# Tuning a minibinder against MobC

The target was the plasmid mobilization relaxosome protein MobC from Limosilactobacillus oris.

Target sequence: MKEKSKRIAVQVKLHPDEMESFNQVKKITRATTNSDAIRTMINDERLLYLAAKKHGNDRRSIMDLLRSMWKLQGRSTALQSLLTINNSSSSVLNDIQSSFDDLDALVQGLLWEASNLSNNLNQVAHVANLAAKEDPADVDTWQWVIDALNKLLSASNNLRKISNDVHDYIKGDIDEHS

Starting binder sequence: SMRAIALELMKELLKVLEAMGYTPDSEDAFDDDDDDDDDFNKEMQMFFRELKELIEEMEEIEEE

Predicted starting complex, target first:
């Protein structure tokens, strides 16, 4: 009953000029099918609208817009494509594209690490609680807990470093391009 | 004891999370808004809460 994964069809007929524009967007977004292009355009338009709504039209908002797209954890294929196409003669826009790609990779890494920490802690908590209740002197079980906690501590310290690096990317690097 | 070592590691891990700005309260003063679905911060806050509960559980058993 909670099956809302079925696709809903939408049909539209395009004038020849509109079809040419659609094909240009499909090429820019590197979509292989019309459906893929439409899904990408819907997602990109949603992300741009939400980011613009959050930060208004202030010129200082370009950095805040990029930061908002990063925090929404969506990749704007249209923004990346615009930076690539419009940046054929500008090194500043190339630097922005490279920084955005770096931020995307950092965000994906952070998300993966964070979800692994919670899952691993649930395992540690289960084992530690069993050991404390059933065999508090079991050296092998407590050693496993200690080893697992050391791994969690190392991963959390790495996440702290990565989180600081992401803040540095958002805070400064895009603002200075003269 | 190994249990004491484990408890100290749990507390050290909690300190790392506190240094990143996570707290036991539900205040999100440095977070955006809750409807923007910051999956990373949600996972880290859940991790922090679960760790704090585990520490309290281990300390309660020791008090017996």
């Amino acid at each position: 009953m909670k099956e809302k994964s079925k696709r809903i069809a939408v049909q539209v007929k395009l004038h020849p000029d509109e079809m040419e524009s659609f094909n240009q967007v499909k090429k820019i977004t590197r979509a292989t099918t019309n459906s893929d292009a439409i899904r990408t355009m819907i997602n990109d338009e949603r992300l741009l609208y939400l980011a613009a709504k959050k930060h208004g039209n202030d010129r200082r908002s370009i950095m805040d817009l990029l930061r908002s797209m990063w925090k929404l954890q969506g990749r704007s294929t249209a923004l990346q494509s615009l930076l690539t196409i419009n940046n054929s003669s500008s090194s500043v826009l190339n630097d922005i594209q490279s920084s955005f790609d770096d931020l995307d990779a950092l965000v994906q890494g952070l998300l993966w690490e964070a979800s692994n920490l919670s899952n691993n802690l649930n395992q540690v908590a289960h084992v530690a609680n069993l050991a404390a209740k059933e065999d508090p002197a079991d050296v092998d079980t407590w050693q496993w807990v200690i080893d697992a906690l050391n791994k969690l501590l190392s991963a959390s310290n790495n996440l702290r470093k990565i989180s600081n690096d992401v803040h540095d990317y958002i805070k400064g690097d895009i603002d200075e391009h003269s | 004891s190994m249990r004491a070592i484990a408890l100290e590691l749990m507390k050290e891990l909690l300190k790392v999370l506190e240094a990143m700005g996570y707290t036991p309260d539900s205040e999100d003063a440095f977070d955006d808004d809750d409807d923007d679905d910051d999956d990373f911060n949600k996972e880290m806050q859940m991790f922090f809460r679960e760790l704090k509960e585990l520490i309290e559980e281990m300390e309660e058993i020791e008090e017996e």

All structures here were modelled, and every effect on binding is a prediction, not a measurement.

## The first helix

Let's talk about Arg3Glu, Glu12Gln and Val16Phe, made together in the binder's first helix. Arg3 had rested on the target's Trp142, Glu12 on its Leu153, and Val16 on its Ser156 and Asn157. The mutant was predicted to bind far more weakly than the parent sequence, meaning the best design so far. It could not be placed reliably on the target. A phenyl ring may have been too bulky for valine's spot, though the charge changes could also have mattered.

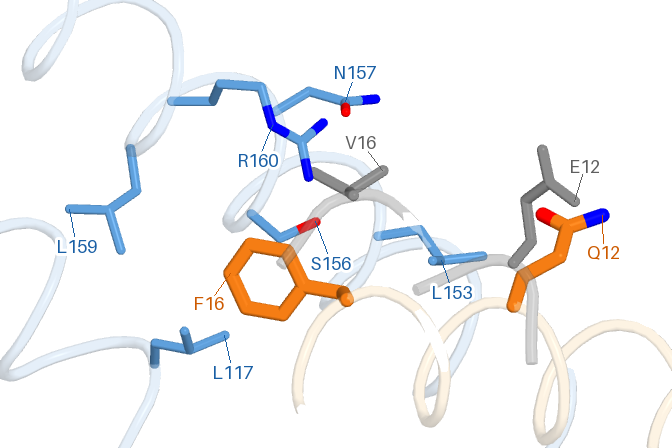
Val16Phe and Glu12Gln near the target's Leu153, Ser156 and Asn157, with old side chains gray, new ones orange and target residues blue. Each close-up shows one of several predicted models, with close polar atoms joined by dashes; the text goes by what most predictions agree on, which may be fewer bonds.

The next mutant carried only Leu13Trp, at a leucine that lay against the target's Leu152 and Leu153. In our computational screen, it was predicted to weaken binding sharply. No dependable complex emerged. Tryptophan is hydrophobic enough for such a patch, but its large, rigid ring may not have fitted among the surrounding side chains.

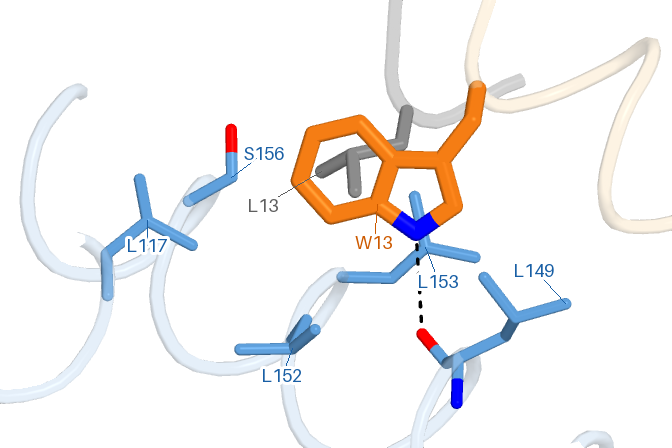
Leu13Trp beside the target's Leu149, Leu152, Leu153 and Ser156.

## Across both helices

Asp39Glu and Ile61Glu altered the second helix, where Asp39 grazed the target's Leu111 and Ile61 covered its Ala132. With both made, recognition of the target was expected to deteriorate badly. The binding mode became uncertain. The first swap only lengthened an acid, whereas the second put a charge on a nonpolar contact, making it the likelier culprit.

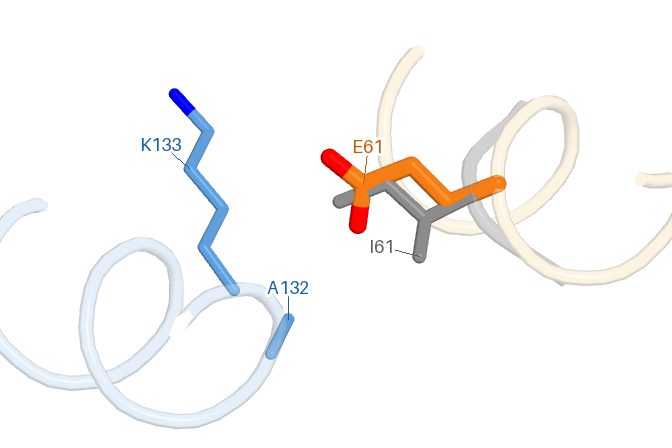
Ile61Glu, overlaid on the parent's pose, near the target's Ala132 and Lys133.

Consider Leu9Phe, Phe40Tyr and Glu57Ile. Leu9 had nestled against the target's Ile146, Leu149 and Asn150, Phe40 against its Leu110, Leu111 and Ala114, and Glu57 had hydrogen-bonded to its Asn129. Modelled binding suffered greatly, with no trustworthy arrangement of the two proteins. Extra bulk at position 9, a hydroxyl among leucines, or isoleucine's inability to keep the hydrogen bond could each have contributed.

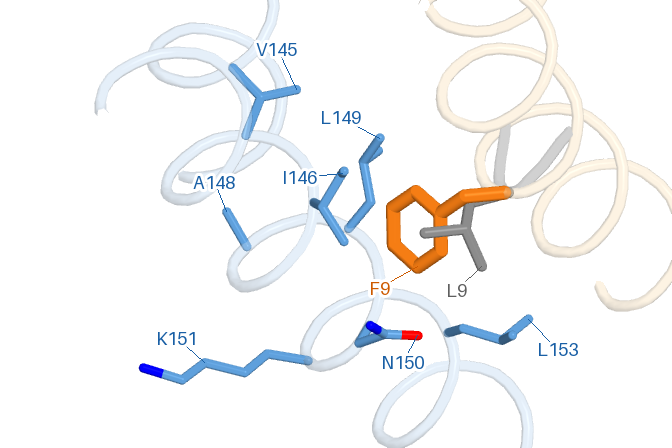
Leu9Phe, overlaid on the parent's pose, by the target's Ile146, Leu149 and Asn150.

Met10Trp and Glu12Ile replaced the binder residues lying on the target's Leu149 and Leu153, respectively. The pair was predicted to weaken binding severely, and the new contacts could not be established. Both swaps traded a flexible side chain for a stiffer one that may have fitted poorly, even on a hydrophobic surface.

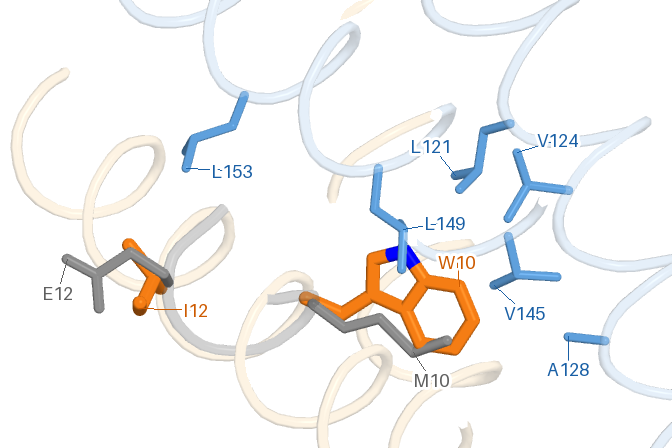
Met10Trp and Glu12Ile, overlaid on the parent's pose, with the target's Leu121, Leu149 and Leu153.

Ile5Trp enlarged a side chain touching the target's Ile146, while Glu50Val replaced a hydrogen-bond partner of its Ser118. Together they were expected to erode recognition heavily. The mutant found no convincing position on MobC. Valine cannot make that hydrogen bond and suits helices less well, but crowding by tryptophan was also plausible.

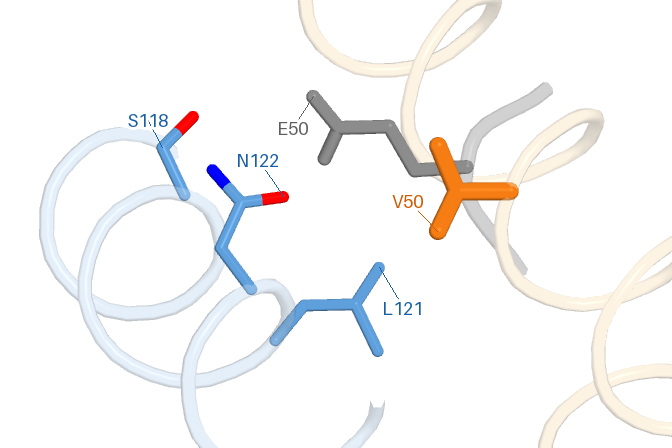
Glu50Val near the target's Ser118, Leu121 and Asn122.

Next came Asp36Gln and Phe47Pro. Asp36 had only brushed the target's Leu72, while Phe47 sat on its Leu117 and Leu121. This mutant was predicted to hurt binding greatly, leaving the shape of the complex in doubt. Proline was the natural suspect, since it lacks the backbone hydrogen needed in the middle of a helix and offers little surface to those leucines.

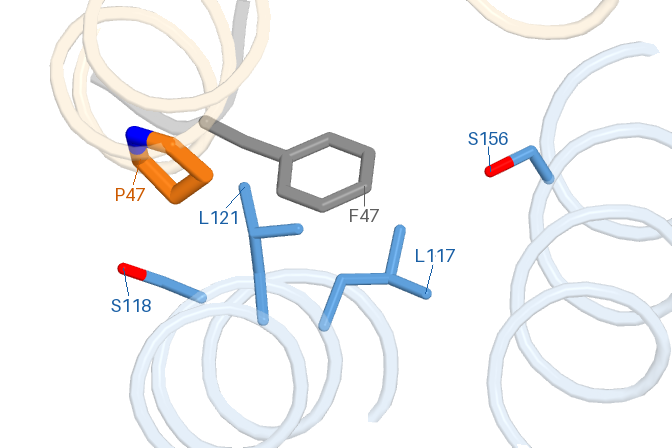
Phe47Pro, overlaid on the parent's pose, facing the target's Leu117, Ser118 and Leu121.

Another mutant combined Glu12Gly, Asp32Tyr and Leu54Met. Glu12 had touched the target's Leu153 and Leu54 its Ala125, while Asp32, in the binder's loop, had no lasting partner. The calculations pointed to much weaker binding and gave no reliable docking. Glycine removes the side chain and tends to loosen helices, which may explain the loss, although its effect was not isolated.

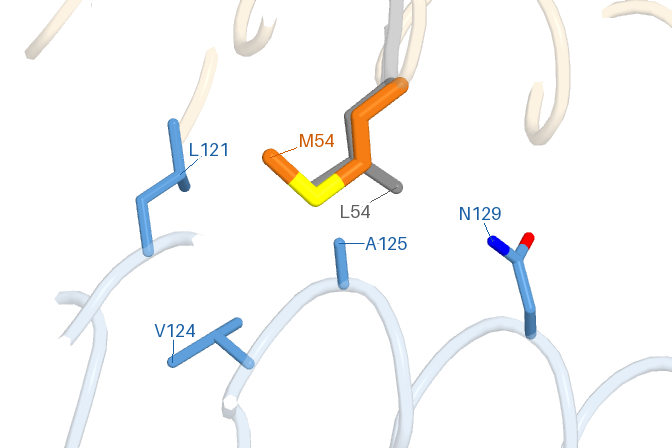
Leu54Met, overlaid on the parent's pose, near the target's Leu121, Val124 and Ala125.

## The edge of the interface

Ala19Asp and Asp37Ile changed two peripheral binder residues: Ala19 just reached the target's Arg160, and Asp37 its Lys71. With these swaps, recognition was expected to improve, and the mutant became the parent sequence.

Asp19 formed a salt bridge with Arg160, while Ile37 lightly touched the target's Arg67, Trp70 and Lys71. The binder also shifted, and its Glu43 lost contact with the target's Ser115. Pairing an acid with a nearby arginine offered the simplest explanation, but the gain could not be assigned to either swap alone.

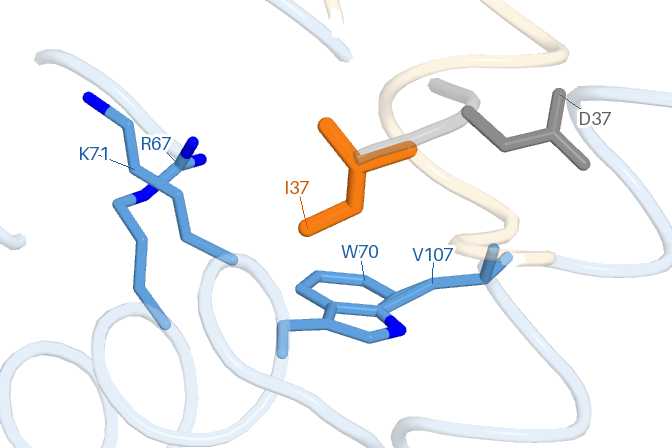
Asp37Ile, with the old binder overlaid on the new pose, near the target's Arg67, Trp70 and Lys71.

## The middle of the interface

Let's return to Leu13Trp, now made alone in the new parent sequence, where Leu13 still met the target's Leu152 and Leu153. It was predicted to hurt binding badly, and no credible complex formed. The changes at the edge had apparently done nothing to accommodate the ring.

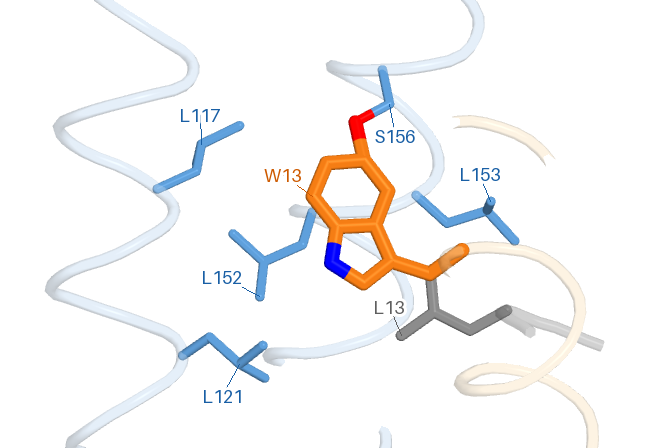
Leu13Trp among the target's Leu117, Leu121, Leu152, Leu153 and Ser156.

Leu13Trp was then joined by Ile5Glu and Asp35Pro. Besides Leu13's leucine contacts, these affected Ile5, on the target's Ile146, and Asp35, against its Lys71. Computed binding fell steeply, and the binder's placement was unresolved. The tryptophan may still have been crowded, and glutamate was probably a poor partner for the nonpolar Ile146.

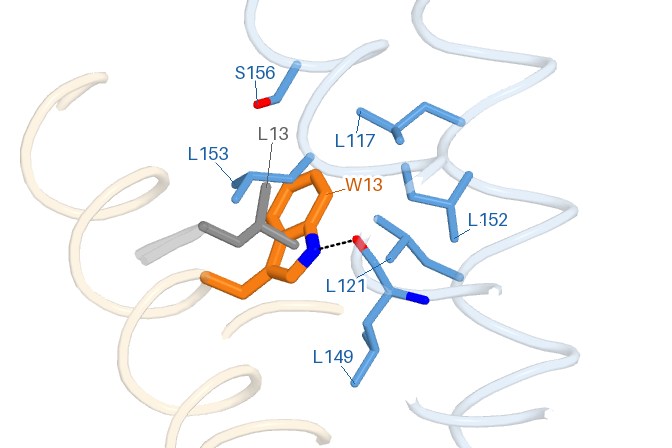
Leu13Trp in the mutant with Ile5Glu and Asp35Pro, near the target's Leu149, Leu152 and Leu153.

The following mutant combined Leu13Trp and Asp35Pro with Phe47Ile, replacing the binder's ring on the target's Leu117 and Leu121. Recognition was expected to improve, and all three swaps were carried into the parent sequence.

Trp13 lay against the target's Leu121, Leu149 and Leu152 and hydrogen-bonded to its Ser156. Ile47 touched the target's Leu117 and Ser118 but left Leu121. Pro35 had no persistent partner, and the binder's Val16 lost a contact with the target's Arg160.

Because Trp13 reached the leucine that position 47 had vacated, shrinking one side chain probably made room for the other. That would fit the earlier tryptophan mutants, which all kept Phe47. Proline is also better tolerated near the start of a helix than in its middle. Still, neither Phe47Ile nor Asp35Pro was tested alone.

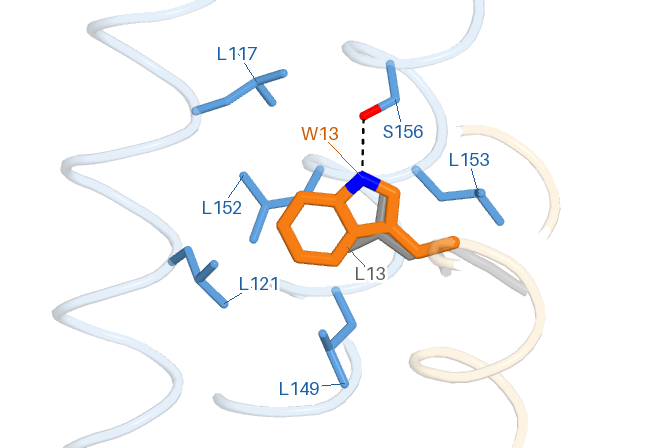
Leu13Trp in the mutant with Asp35Pro and Phe47Ile, beside the target's Leu121, Leu149, Leu152 and Ser156.

## The second helix and the loop

Now take Glu50Gln. By this stage, the binder's Glu50 no longer hydrogen-bonded to the target's Ser118 and only skimmed its Leu121 and Asn122. The swap was predicted to leave binding about the same and was not kept. Gln50 loosely touched those same target residues, Ser118 included, suggesting that the charge mattered little here.

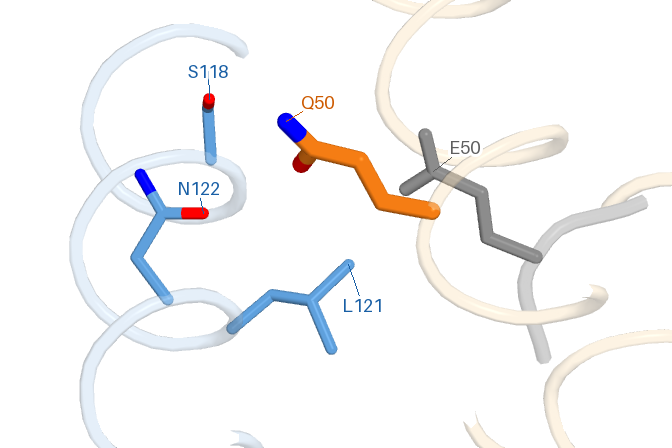
Glu50Gln next to the target's Ser118, Leu121 and Asn122.

Asp36Glu and Leu51Phe enlarged two binder residues, with Asp36 now resting on the target's Leu111 and Leu51 on its Leu121. In the screen, they were predicted to weaken binding greatly. The model offered no firm pose. With Trp13 also on Leu121, another ring may have overfilled the space, though the longer acid could have contributed.

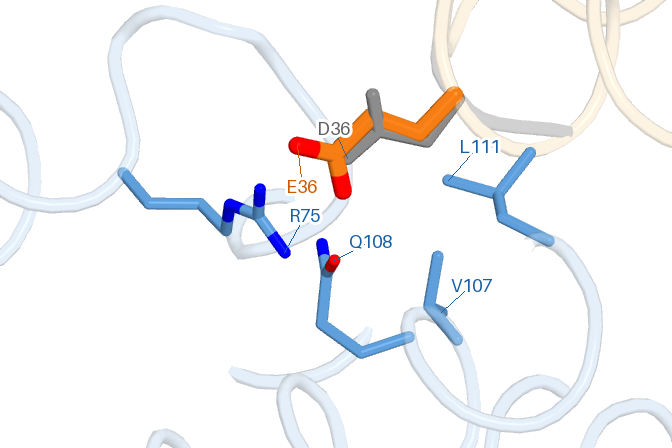
Asp36Glu, overlaid on the parent's pose, near the target's Arg75, Gln108 and Leu111.

Glu27Leu, Pro35Ala and Phe40His came together. The binder's Glu27 and Pro35 had no regular partners, whereas Phe40 now lay on the target's Leu110, Ala114 and Leu159. Recognition was expected to decline sharply, and no well-defined complex remained. Histidine is smaller and more polar than phenylalanine, so it probably suited this greasy patch poorly, but the other swaps may have altered the loop and the start of the helix.

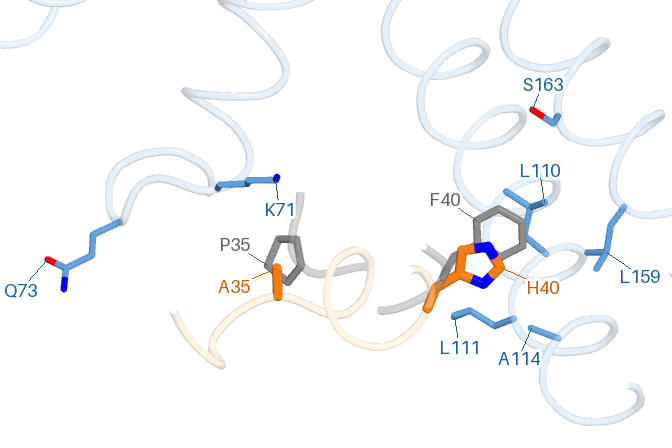
Phe40His and Pro35Ala with the target's Lys71, Leu110, Ala114 and Leu159.

Let's look at Asp32His and Phe40Gly, which changed a loop residue with no stable contact and the same ring on the target's Leu110, Ala114 and Leu159. Predicted binding was far weaker, with no clear way to seat the binder. Glycine would have uncovered the patch and softened the helix. Tyrosine, histidine and glycine at position 40 all fared badly, consistent with a need for a large nonpolar side chain, though each came with other swaps.

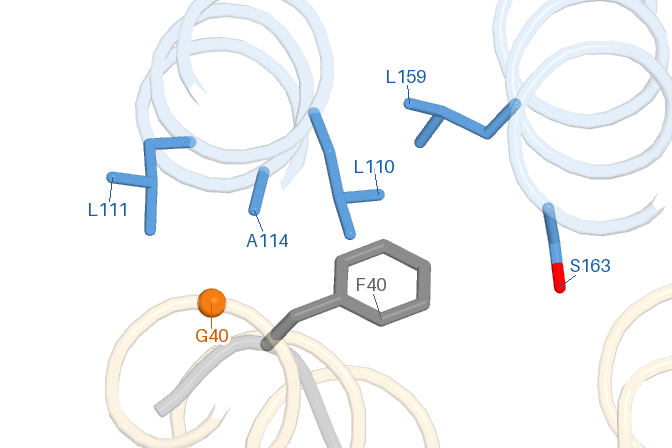
Phe40Gly facing the target's Leu110, Ala114 and Leu159.

Ala29Glu was a single swap at a binder loop residue that made no sustained contact with MobC. It was predicted to strengthen binding and entered the parent sequence. Glu29 had no steady partner either, so the contacts did not explain the gain. An effect on loop shape or overall charge was possible.

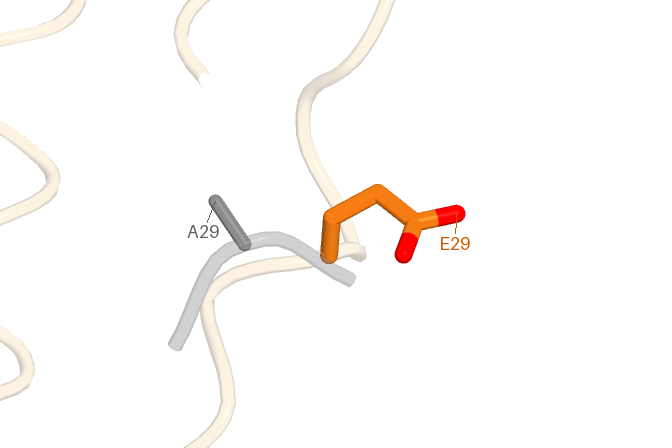
Ala29Glu, with the old binder overlaid on the new pose and no target residue near enough to draw.

Met10Val, Asp32Glu and Ile61Arg were made together. Met10 had lain on the target's Leu149 and Ile61 on its Ala132, while Asp32 had no fixed partner. Recognition was expected to deteriorate greatly, and the mutant could not be positioned with any certainty. Valine may have been too short to reach Leu149, and arginine, like glutamate before it, put a charge on a nonpolar contact.

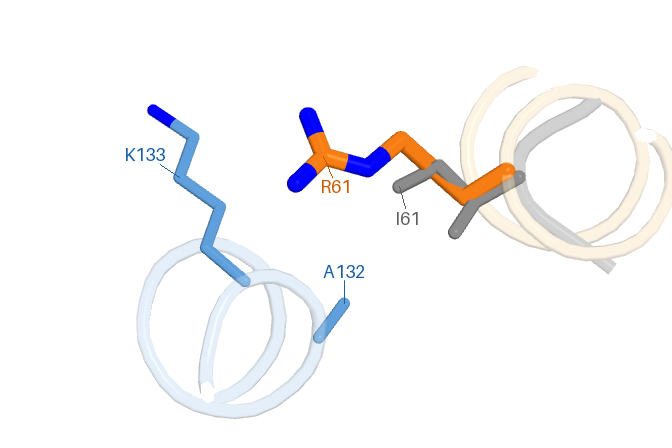
Ile61Arg, overlaid on the parent's pose, near the target's Ala132 and Lys133.

## What MobC wants from a binder

The best design carried Leu13Trp, Ala19Asp, Ala29Glu, Asp35Pro, Asp37Ile and Phe47Ile. It was predicted to bind far better than the starting sequence, through a confidently modelled interface in which the binder's Val16 again touched the target's Arg160.

Final binder sequence: SMRAIALELMKEWLKVLEDMGYTPDSEDEFDDDDPDIDDFNKEMQMIFRELKELIEEMEEIEEE

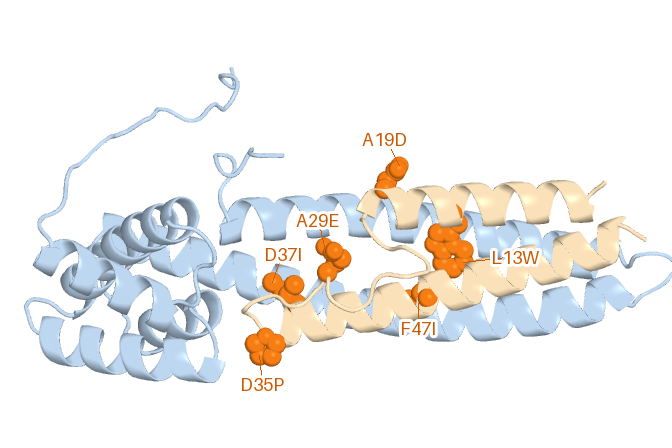
The whole final complex, with MobC pale blue, the binder pale orange and the side chains changed from the start as orange spheres.

The predictions favored two intact helices laid along a largely hydrophobic, helical face of MobC. On the binder's first helix, Met2, Ile5, Ala6, Leu9 and Met10 supplied nonpolar cover for the target's Trp142, Ile146 and Leu149. On the second, Phe40 and Met44 covered the target's Leu110, Ala114, Leu117 and Leu159, and the aliphatic Leu51, Leu54, Met58 and Ile61 followed its surface from Leu121 to Ala132. In the middle, tryptophan at binder position 13 was favored only in the mutant that also had the smaller isoleucine at 47.

The favored polar contacts joined the binder's Asp19 to the target's Arg160, Trp13 to its Ser156, and Glu57 to its Asn129. Binder position 50 accepted either an acid or an amide, and glutamate was preferred to alanine at loop position 29.

The predictions argued against adding bulk without making room, placing charges at binder positions 5 or 61, replacing Phe40 with something smaller or more polar, and putting glycine or proline in the middle of a helix. Most of these cautions came from mutants with several swaps, so the individual causes remained inferences.